Researcher: The target is a DUF2007 domain-containing protein from Gammaproteobacteria.

Target sequence: MKLVYTHESKILVDSVRLLLEENGISTTLRNEFSSSAVGELSPIDTWPEVWVDEHSYLRATKVIDAMNSQIEERAWRCSGCGEENEATFEICWNCLKERVE

Starting binder: NFGTALVILINALQKAESPEQLIKYEKYIHSAYKKARERGKAEKVYKLFEDLAEYYDEEIKEEFKKFLEELKQ

A model of the two together, with the target as the first chain:
């Protein structure tokens, strides 16, 4: 098995697992309970990790790379206030003006 | 693009520091859940939002739970 994604936020890691499952890729979660000490910060190597079988590795990395590229390529700028918004936002996060098609 | 849109939404929601910031995302939460229902993934996505709700301080959590209840009607 090979590592394809990690992040300090378990919720974000879980959402990436759903992305990979949507693309037909089975995942294994590691270190989901790595930070058990109360009030202590976890080192980066104890963050929740998404792992895939070696035969899925290339496909999984392509899915994650495409996700990152879509974020950068699909951002839009609000016509009312000029703020950049992520592609999934239908309303500007800053002024709440609707996206112009 | 549903999976990517969901990841982006979760990342943005985690950064909310007030109920007012959370209100900005209400329509995005509804859109994501509607798309999840169309794809047969409503239970998985709803659970993800439930887990996220427990991440917040009480003030933000209460507002977010109101949105979640509206998703179920």
């Amino acid at each position: 098995m090979k590592l394809v994604y990690t992040h300090e936020s378990k919720i974000l890691v879980d959402s990436v697992r759903l992305l990979l499952e949507e693309n037909g890729i089975s995942t294994t979660l590691r270190n989901e309970f790595s930070s058990s000490a109360v009030g202590e910060l976890s080192p980066i190597d104890t963050w929740p990790e998404v792992w895939v079988d070696e035969h899925s590795y290339l496909r999984a990395t392509k899915v994650i790379d495409a996700m990152n590229s879509q974020i950068e390529e699909r951002a839009w700028r609000c016509s009312g206030c000029g703020e950049e918004n992520e592609a999934t936002f239908e309303i500007c996060w800053n002024c709440l003006k609707e996206r112009v098609e | 693009n549903f999976g990517t849109a969901l990841v982006i939404l979760i990342n943005a929601l985690q950064k909310a520091e007030s109920p007012e910031q959370l209100i900005k995302y209400e329509k995005y939460i509804h859109s994501a859940y509607k798309k999840a229902r169309e794809r047969g993934k409503a239970e998985k996505v709803y659970k993800l939002f439930e887990d996220l709700a427990e991440y917040y301080d009480e003030e933000i959590k209460e507002e977010f739970k109101k949105f979640l209840e509206e998703l179920k009607q």

Modeller: All structures and binding effects here are computed predictions, not measurements.

Researcher: What does I23→R do in the binder's second helix?

Modeller: Predicted affinity is essentially unchanged. Neither side chain makes a lasting contact with the target, so the starting binder remains the working design.

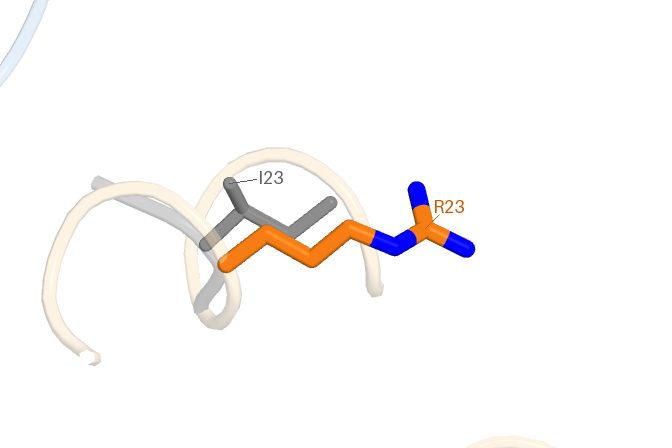
Binder edit I23→R, with the old side chain gray and the new one orange; target residues, blue in these close-ups, are too distant to appear. Only one of the repeated predictions is pictured each time, with dashes for its possible hydrogen bonds; the discussion ignores those that don't recur across predictions.

Researcher: What about F2→Y in helix 1 with Y25→F in helix 2?

Modeller: The predicted effect is neutral, so neither is kept. Position 2 loosens against target E22, while position 25 trades a glancing contact with target F89 for packing on W93. Binder I10 also loses target L12. These shifts may cancel.

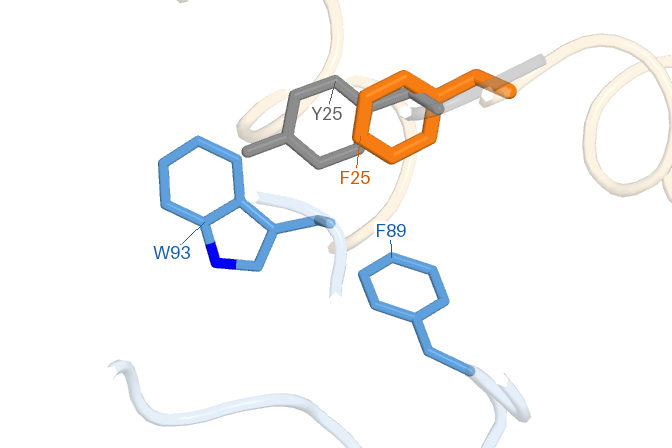
Binder edit Y25→F beside target F89 and W93.

Researcher: And I8→L in helix 1 with L48→N in helix 3?

Modeller: That pair is expected to hurt, and yields no reliable binding arrangement. In the working design, I8 rests on target I71, E86 and T88, and L48 covers target I11, D14 and S15. Reshaping the first contact or making the second polar could be responsible.

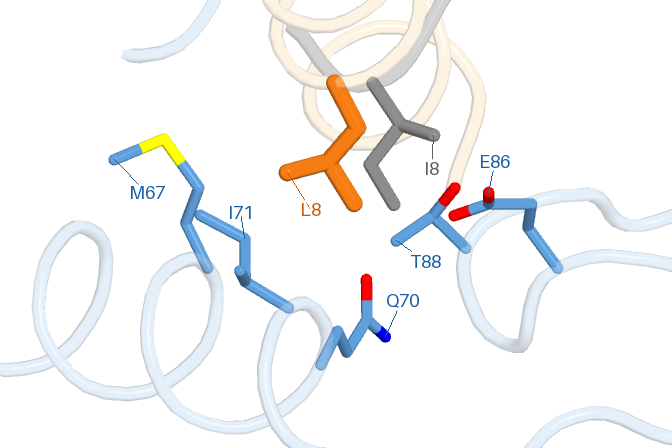
Binder edit I8→L near target I71, E86 and T88.

Researcher: Suppose we combine V7→I in helix 1 with K24→R and R39→E in helix 2.

Modeller: Predicted affinity is lower, and the binder's placement becomes uncertain. V7 sits among target S15, V16, L19 and M67, where a larger residue may not fit. K24 lies on target W93. R39 forms a salt bridge with target E22, which glutamate would probably repel.

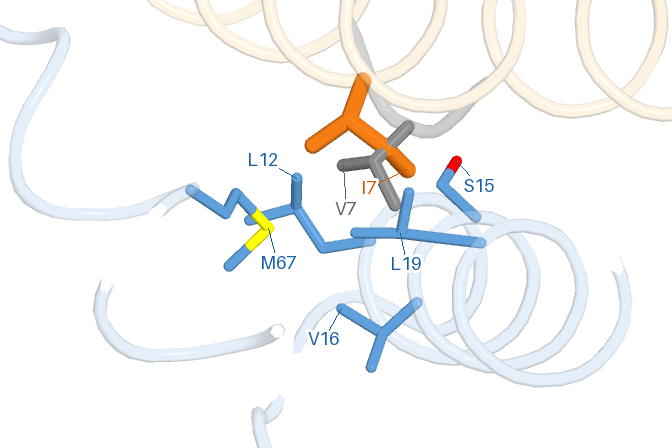
Binder edit V7→I among target S15, V16, L19 and M67.

Researcher: How about N1→H at the binder's tip, N11→K in helix 1, K24→R, and D51→S in helix 3?

Modeller: The predicted effect is negative, with no trustworthy complex. N1 and N11 only graze target Q70 and L12, respectively. Arginine keeps K24's charge, and serine removes a negative charge near target D14, so the old contacts don't explain the loss.

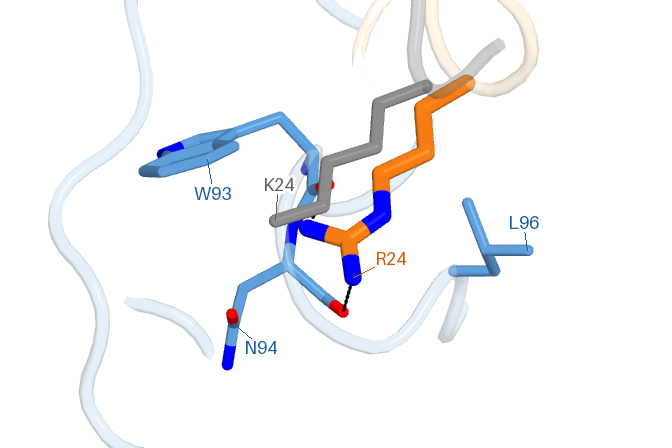
Binder edit K24→R near target W93, N94 and L96.

Researcher: What happens with T4→N and I8→R in helix 1, plus K24→I and K27→F in helix 2?

Modeller: These are expected to hurt, leaving the binding geometry unresolved. T4 packs against target M67 and Q70 and hydrogen-bonds to Q70, while the lysines lie on target W93 and I91. A long, charged arginine may fit poorly beside target I71, but any of these edits could contribute.

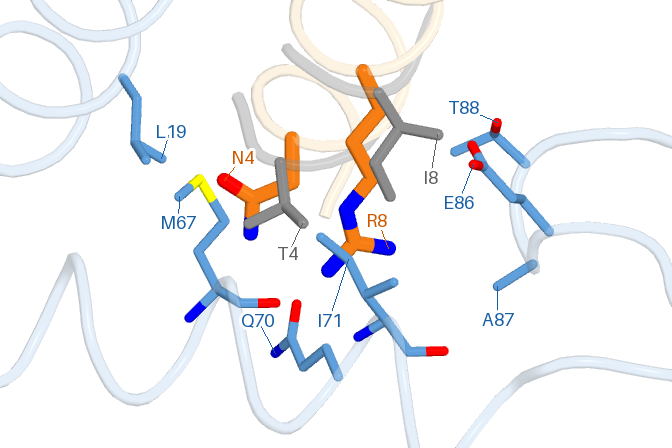
Binder edits I8→R and T4→N, laid onto the earlier design's pose, near target M67, Q70, I71, E86 and T88.

Researcher: And Y28→H with Y55→L in helix 3?

Modeller: Predicted affinity is higher, making this the working design. Histidine preserves the tyrosine's packing on target F89 and I91 and its hydrogen bond to the I91 backbone. L55 reaches target I11, which Y55 never steadily touched. Elsewhere, binder K35 gains a salt bridge with target E90, and binder I10 loses target L12. The new hydrophobic contact plausibly helps, though neither edit is isolated.

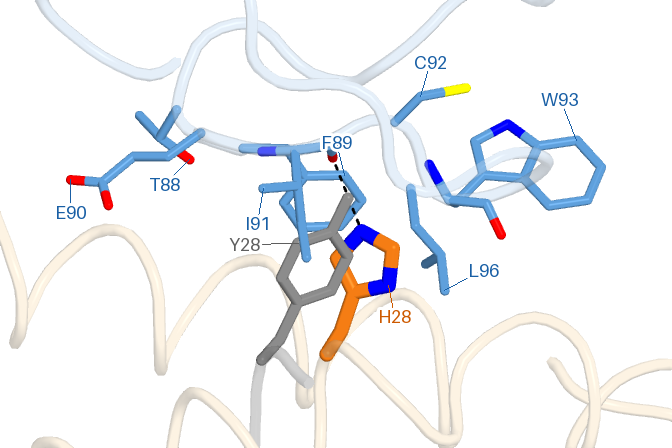
Binder edit Y28→H beside target F89, I91 and W93.

Researcher: What about L6→Q in helix 1 with R39→M?

Modeller: The predicted effect is strongly negative, and no dependable pose emerges. Glutamine puts a polar group where L6 meets hydrophobic target L18, and uncharged methionine cannot replace R39's salt bridge with target E22. Either could be costly.

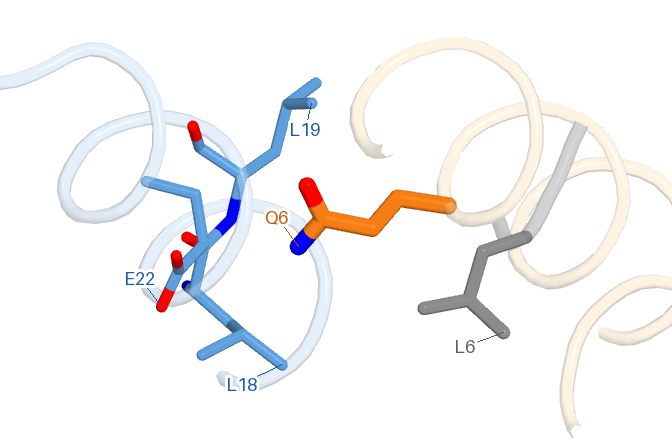
Binder edit L6→Q near target L18, L19 and E22.

Researcher: What does K24→R do alone?

Modeller: Predicted affinity holds steady, so the edit is not kept. Both long, positive side chains pack on target W93. This suggests that other edits drove the earlier losses involving K24→R.

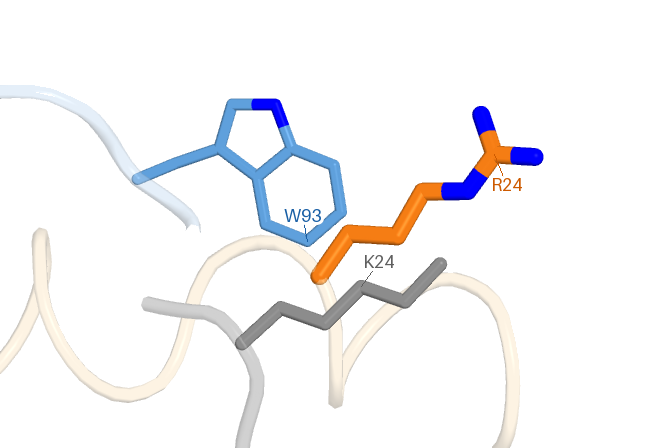
Binder edit K24→R beside target W93.

Researcher: And N1→S alone?

Modeller: It is expected to make little difference, and the working design stands. Serine, like asparagine, only brushes target Q70.

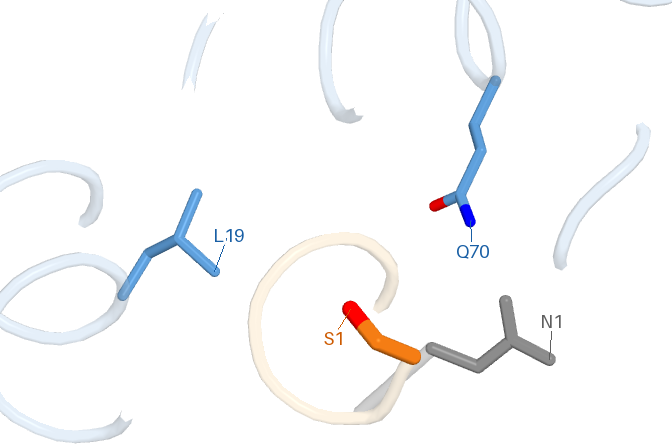
Binder edit N1→S near target L19 and Q70.

Researcher: Take G3→N and A5→G in helix 1, Y25→F, and K41→L in helix 3.

Modeller: Together they lower predicted affinity. N3 and L41 gain packing on target L19 and E22, respectively, but G5 nearly loses target T88, and F25 keeps target W93 while losing F89. Binder R39 loses its salt bridge to target E22, and binder K44 switches from target E21 to E22. These losses, perhaps with glycine destabilizing the helix, seem to outweigh the gains.

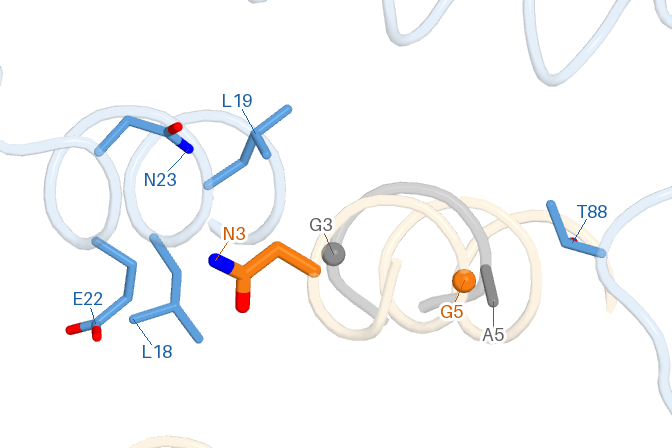
Binder edits G3→N and A5→G near target L19, E22 and T88.

Researcher: What if the only edit is K41→R?

Modeller: The predicted effect is negligible, so lysine stays. It skims target E22, and arginine merely skims both E21 and E22. Binder V7 gains packing on target L19, without evident benefit.

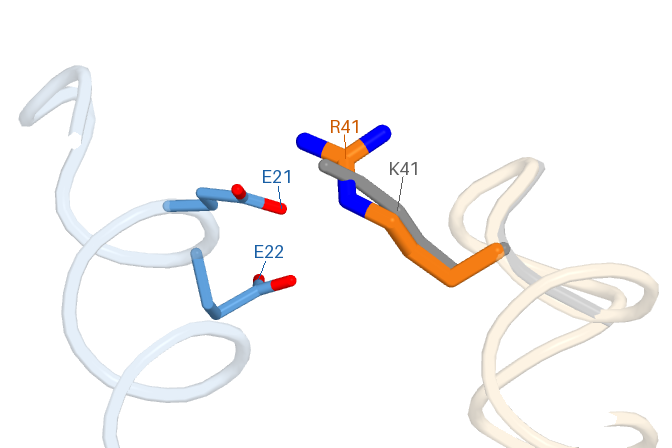
Binder edit K41→R near target E21 and E22, with the old binder laid onto the new pose.

Researcher: How do F2→W, I8→V and A12→R in helix 1 fare alongside I23→R?

Modeller: They are expected to help, and all enter the working design. W2 still packs on target E22, and the smaller V8 retains target I71, E86, T88 and F89. R12 comes lightly against target E86 and F89, where its charge may suit the glutamate. R23 remains out of contact and was neutral alone, so the gain probably comes from helix 1.

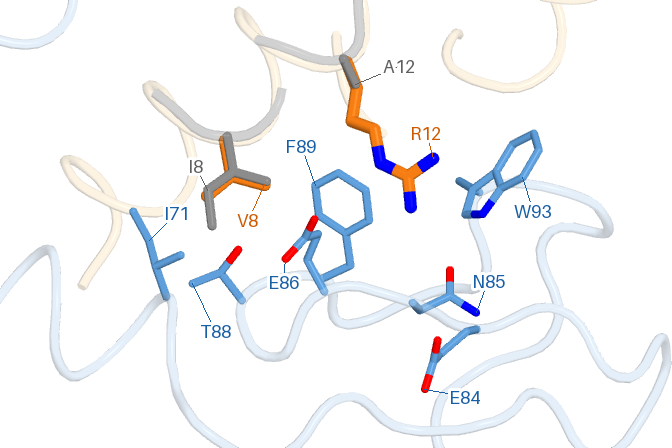
Binder edits I8→V and A12→R near target I71, E86, T88 and F89.

Researcher: And V7→I, K27→F, R39→Q and L48→F together?

Modeller: Predicted affinity is much lower, with no convincing placement. Extra bulk may crowd positions 7 and 48, both beside target S15. Position 27, on target I91 and L96, loses its charge, as does target E22's partner at 39. The blame can't be divided.

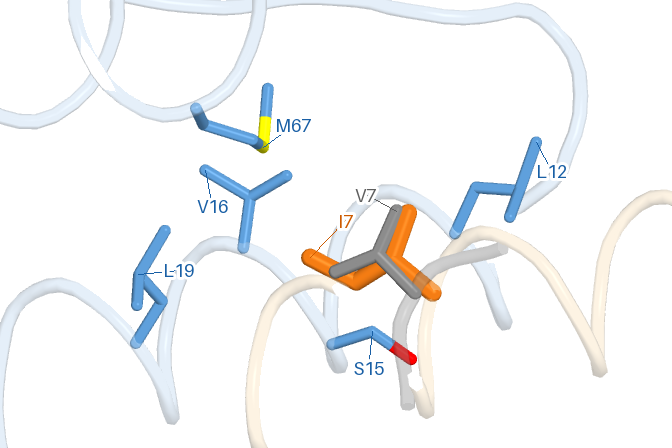
Binder edit V7→I near target S15, V16 and M67.

Researcher: What about I10→Q, K24→H and V45→A, one in each helix?

Modeller: This design is expected to hurt badly, and its position on the target is unclear. Glutamine would make I10's contact with target I11 and S15 polar. Histidine may not reproduce K24's packing on target W93 and hydrogen bond to N94. V45 hardly reaches target L18, though shrinking it might loosen the binder's own fold.

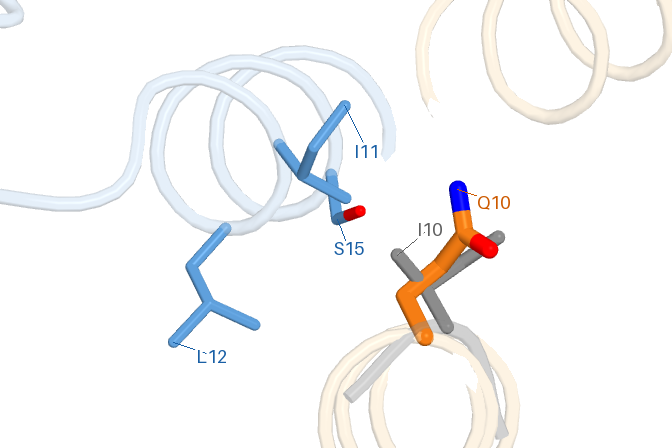
Binder edit I10→Q beside target I11, L12 and S15.

Researcher: What does L9→Y do in helix 1?

Modeller: Its predicted effect is positive, so it joins the working design. Leucine only grazed target F89, whereas tyrosine packs against it, plausibly helped by its broad aromatic ring. Neighbors shift too: binder V8 trades target F89 for Q70, binder I10 trades target S15 for L12, and binder R12 hydrogen-bonds to the backbone of target I71. Binder T4 loses its hydrogen bond to target Q70.

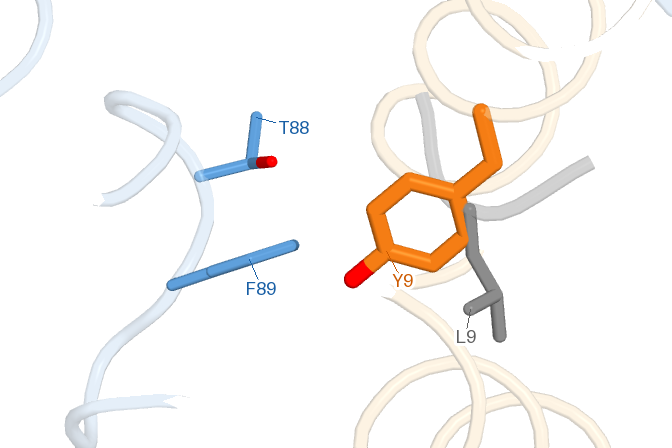
Binder edit L9→Y beside target T88 and F89.

Researcher: And G3→P with K24→R and K27→H?

Modeller: Predicted affinity rises, and all are carried forward. Proline, often tolerated in a helix's first turn, packs on target L19 and E22, where glycine scarcely touched L19. H27 keeps target L96 and adds I91, and binder W2 gains target L18. R24 stays on target W93 and was neutral alone earlier, so P3 and H27 are the likelier contributors.

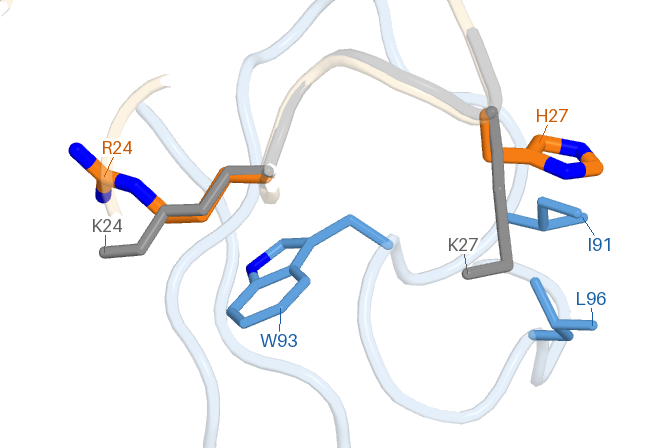
Binder edits K27→H and K24→R near target I91, W93 and L96.

Researcher: Which design is best overall?

Modeller: This latest one, with far higher predicted affinity than the start and a confidently modelled interface.

Final binder: NWPTALVVYINRLQKAESPEQLRRYEHHIHSAYKKARERGKAEKVYKLFEDLAELYDEEIKEEFKKFLEELKQ

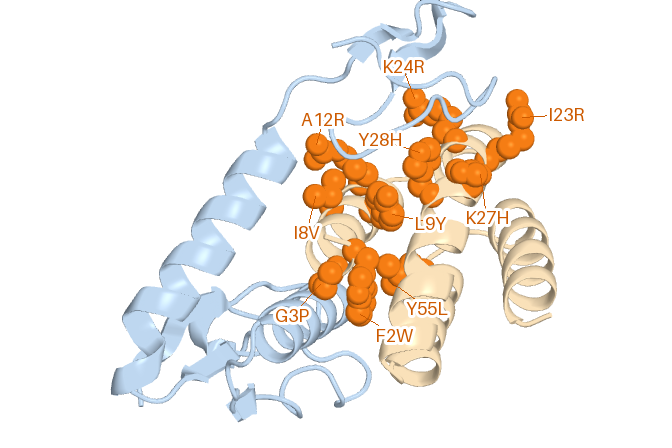
The final complex, with the target pale blue, the binder pale orange and side chains that differ from the start as orange spheres.

Researcher: What does this target want from a binder?

Modeller: Against the target's helices, the predictions favor compact hydrophobic side chains: binder V7 among V16, L19 and M67, V8 on I71, I10 and L55 on I11, and L48 beside S15. Binder W2 and P3 cover target L18 and L19, while T4 meets target M67 and Q70.

At the target's F89–L96 loop, they favor rings: binder Y9, Y25, H27 and H28, with H28 hydrogen-bonding to the backbone of target I91. Y9 has the clearest support, as a single edit. Lysine or arginine at binder 24 suits target W93.

They also favor positive partners for the target's glutamates: binder R39 and K41 for E22, K44 for E21, and R12 for E86.

They argue against enlarging binder 7 or 48, leucine or arginine at 8, polar residues at 6, 10 or 48, and removing the positive charge at 39. Those edits all came with others, so each warning is an inference.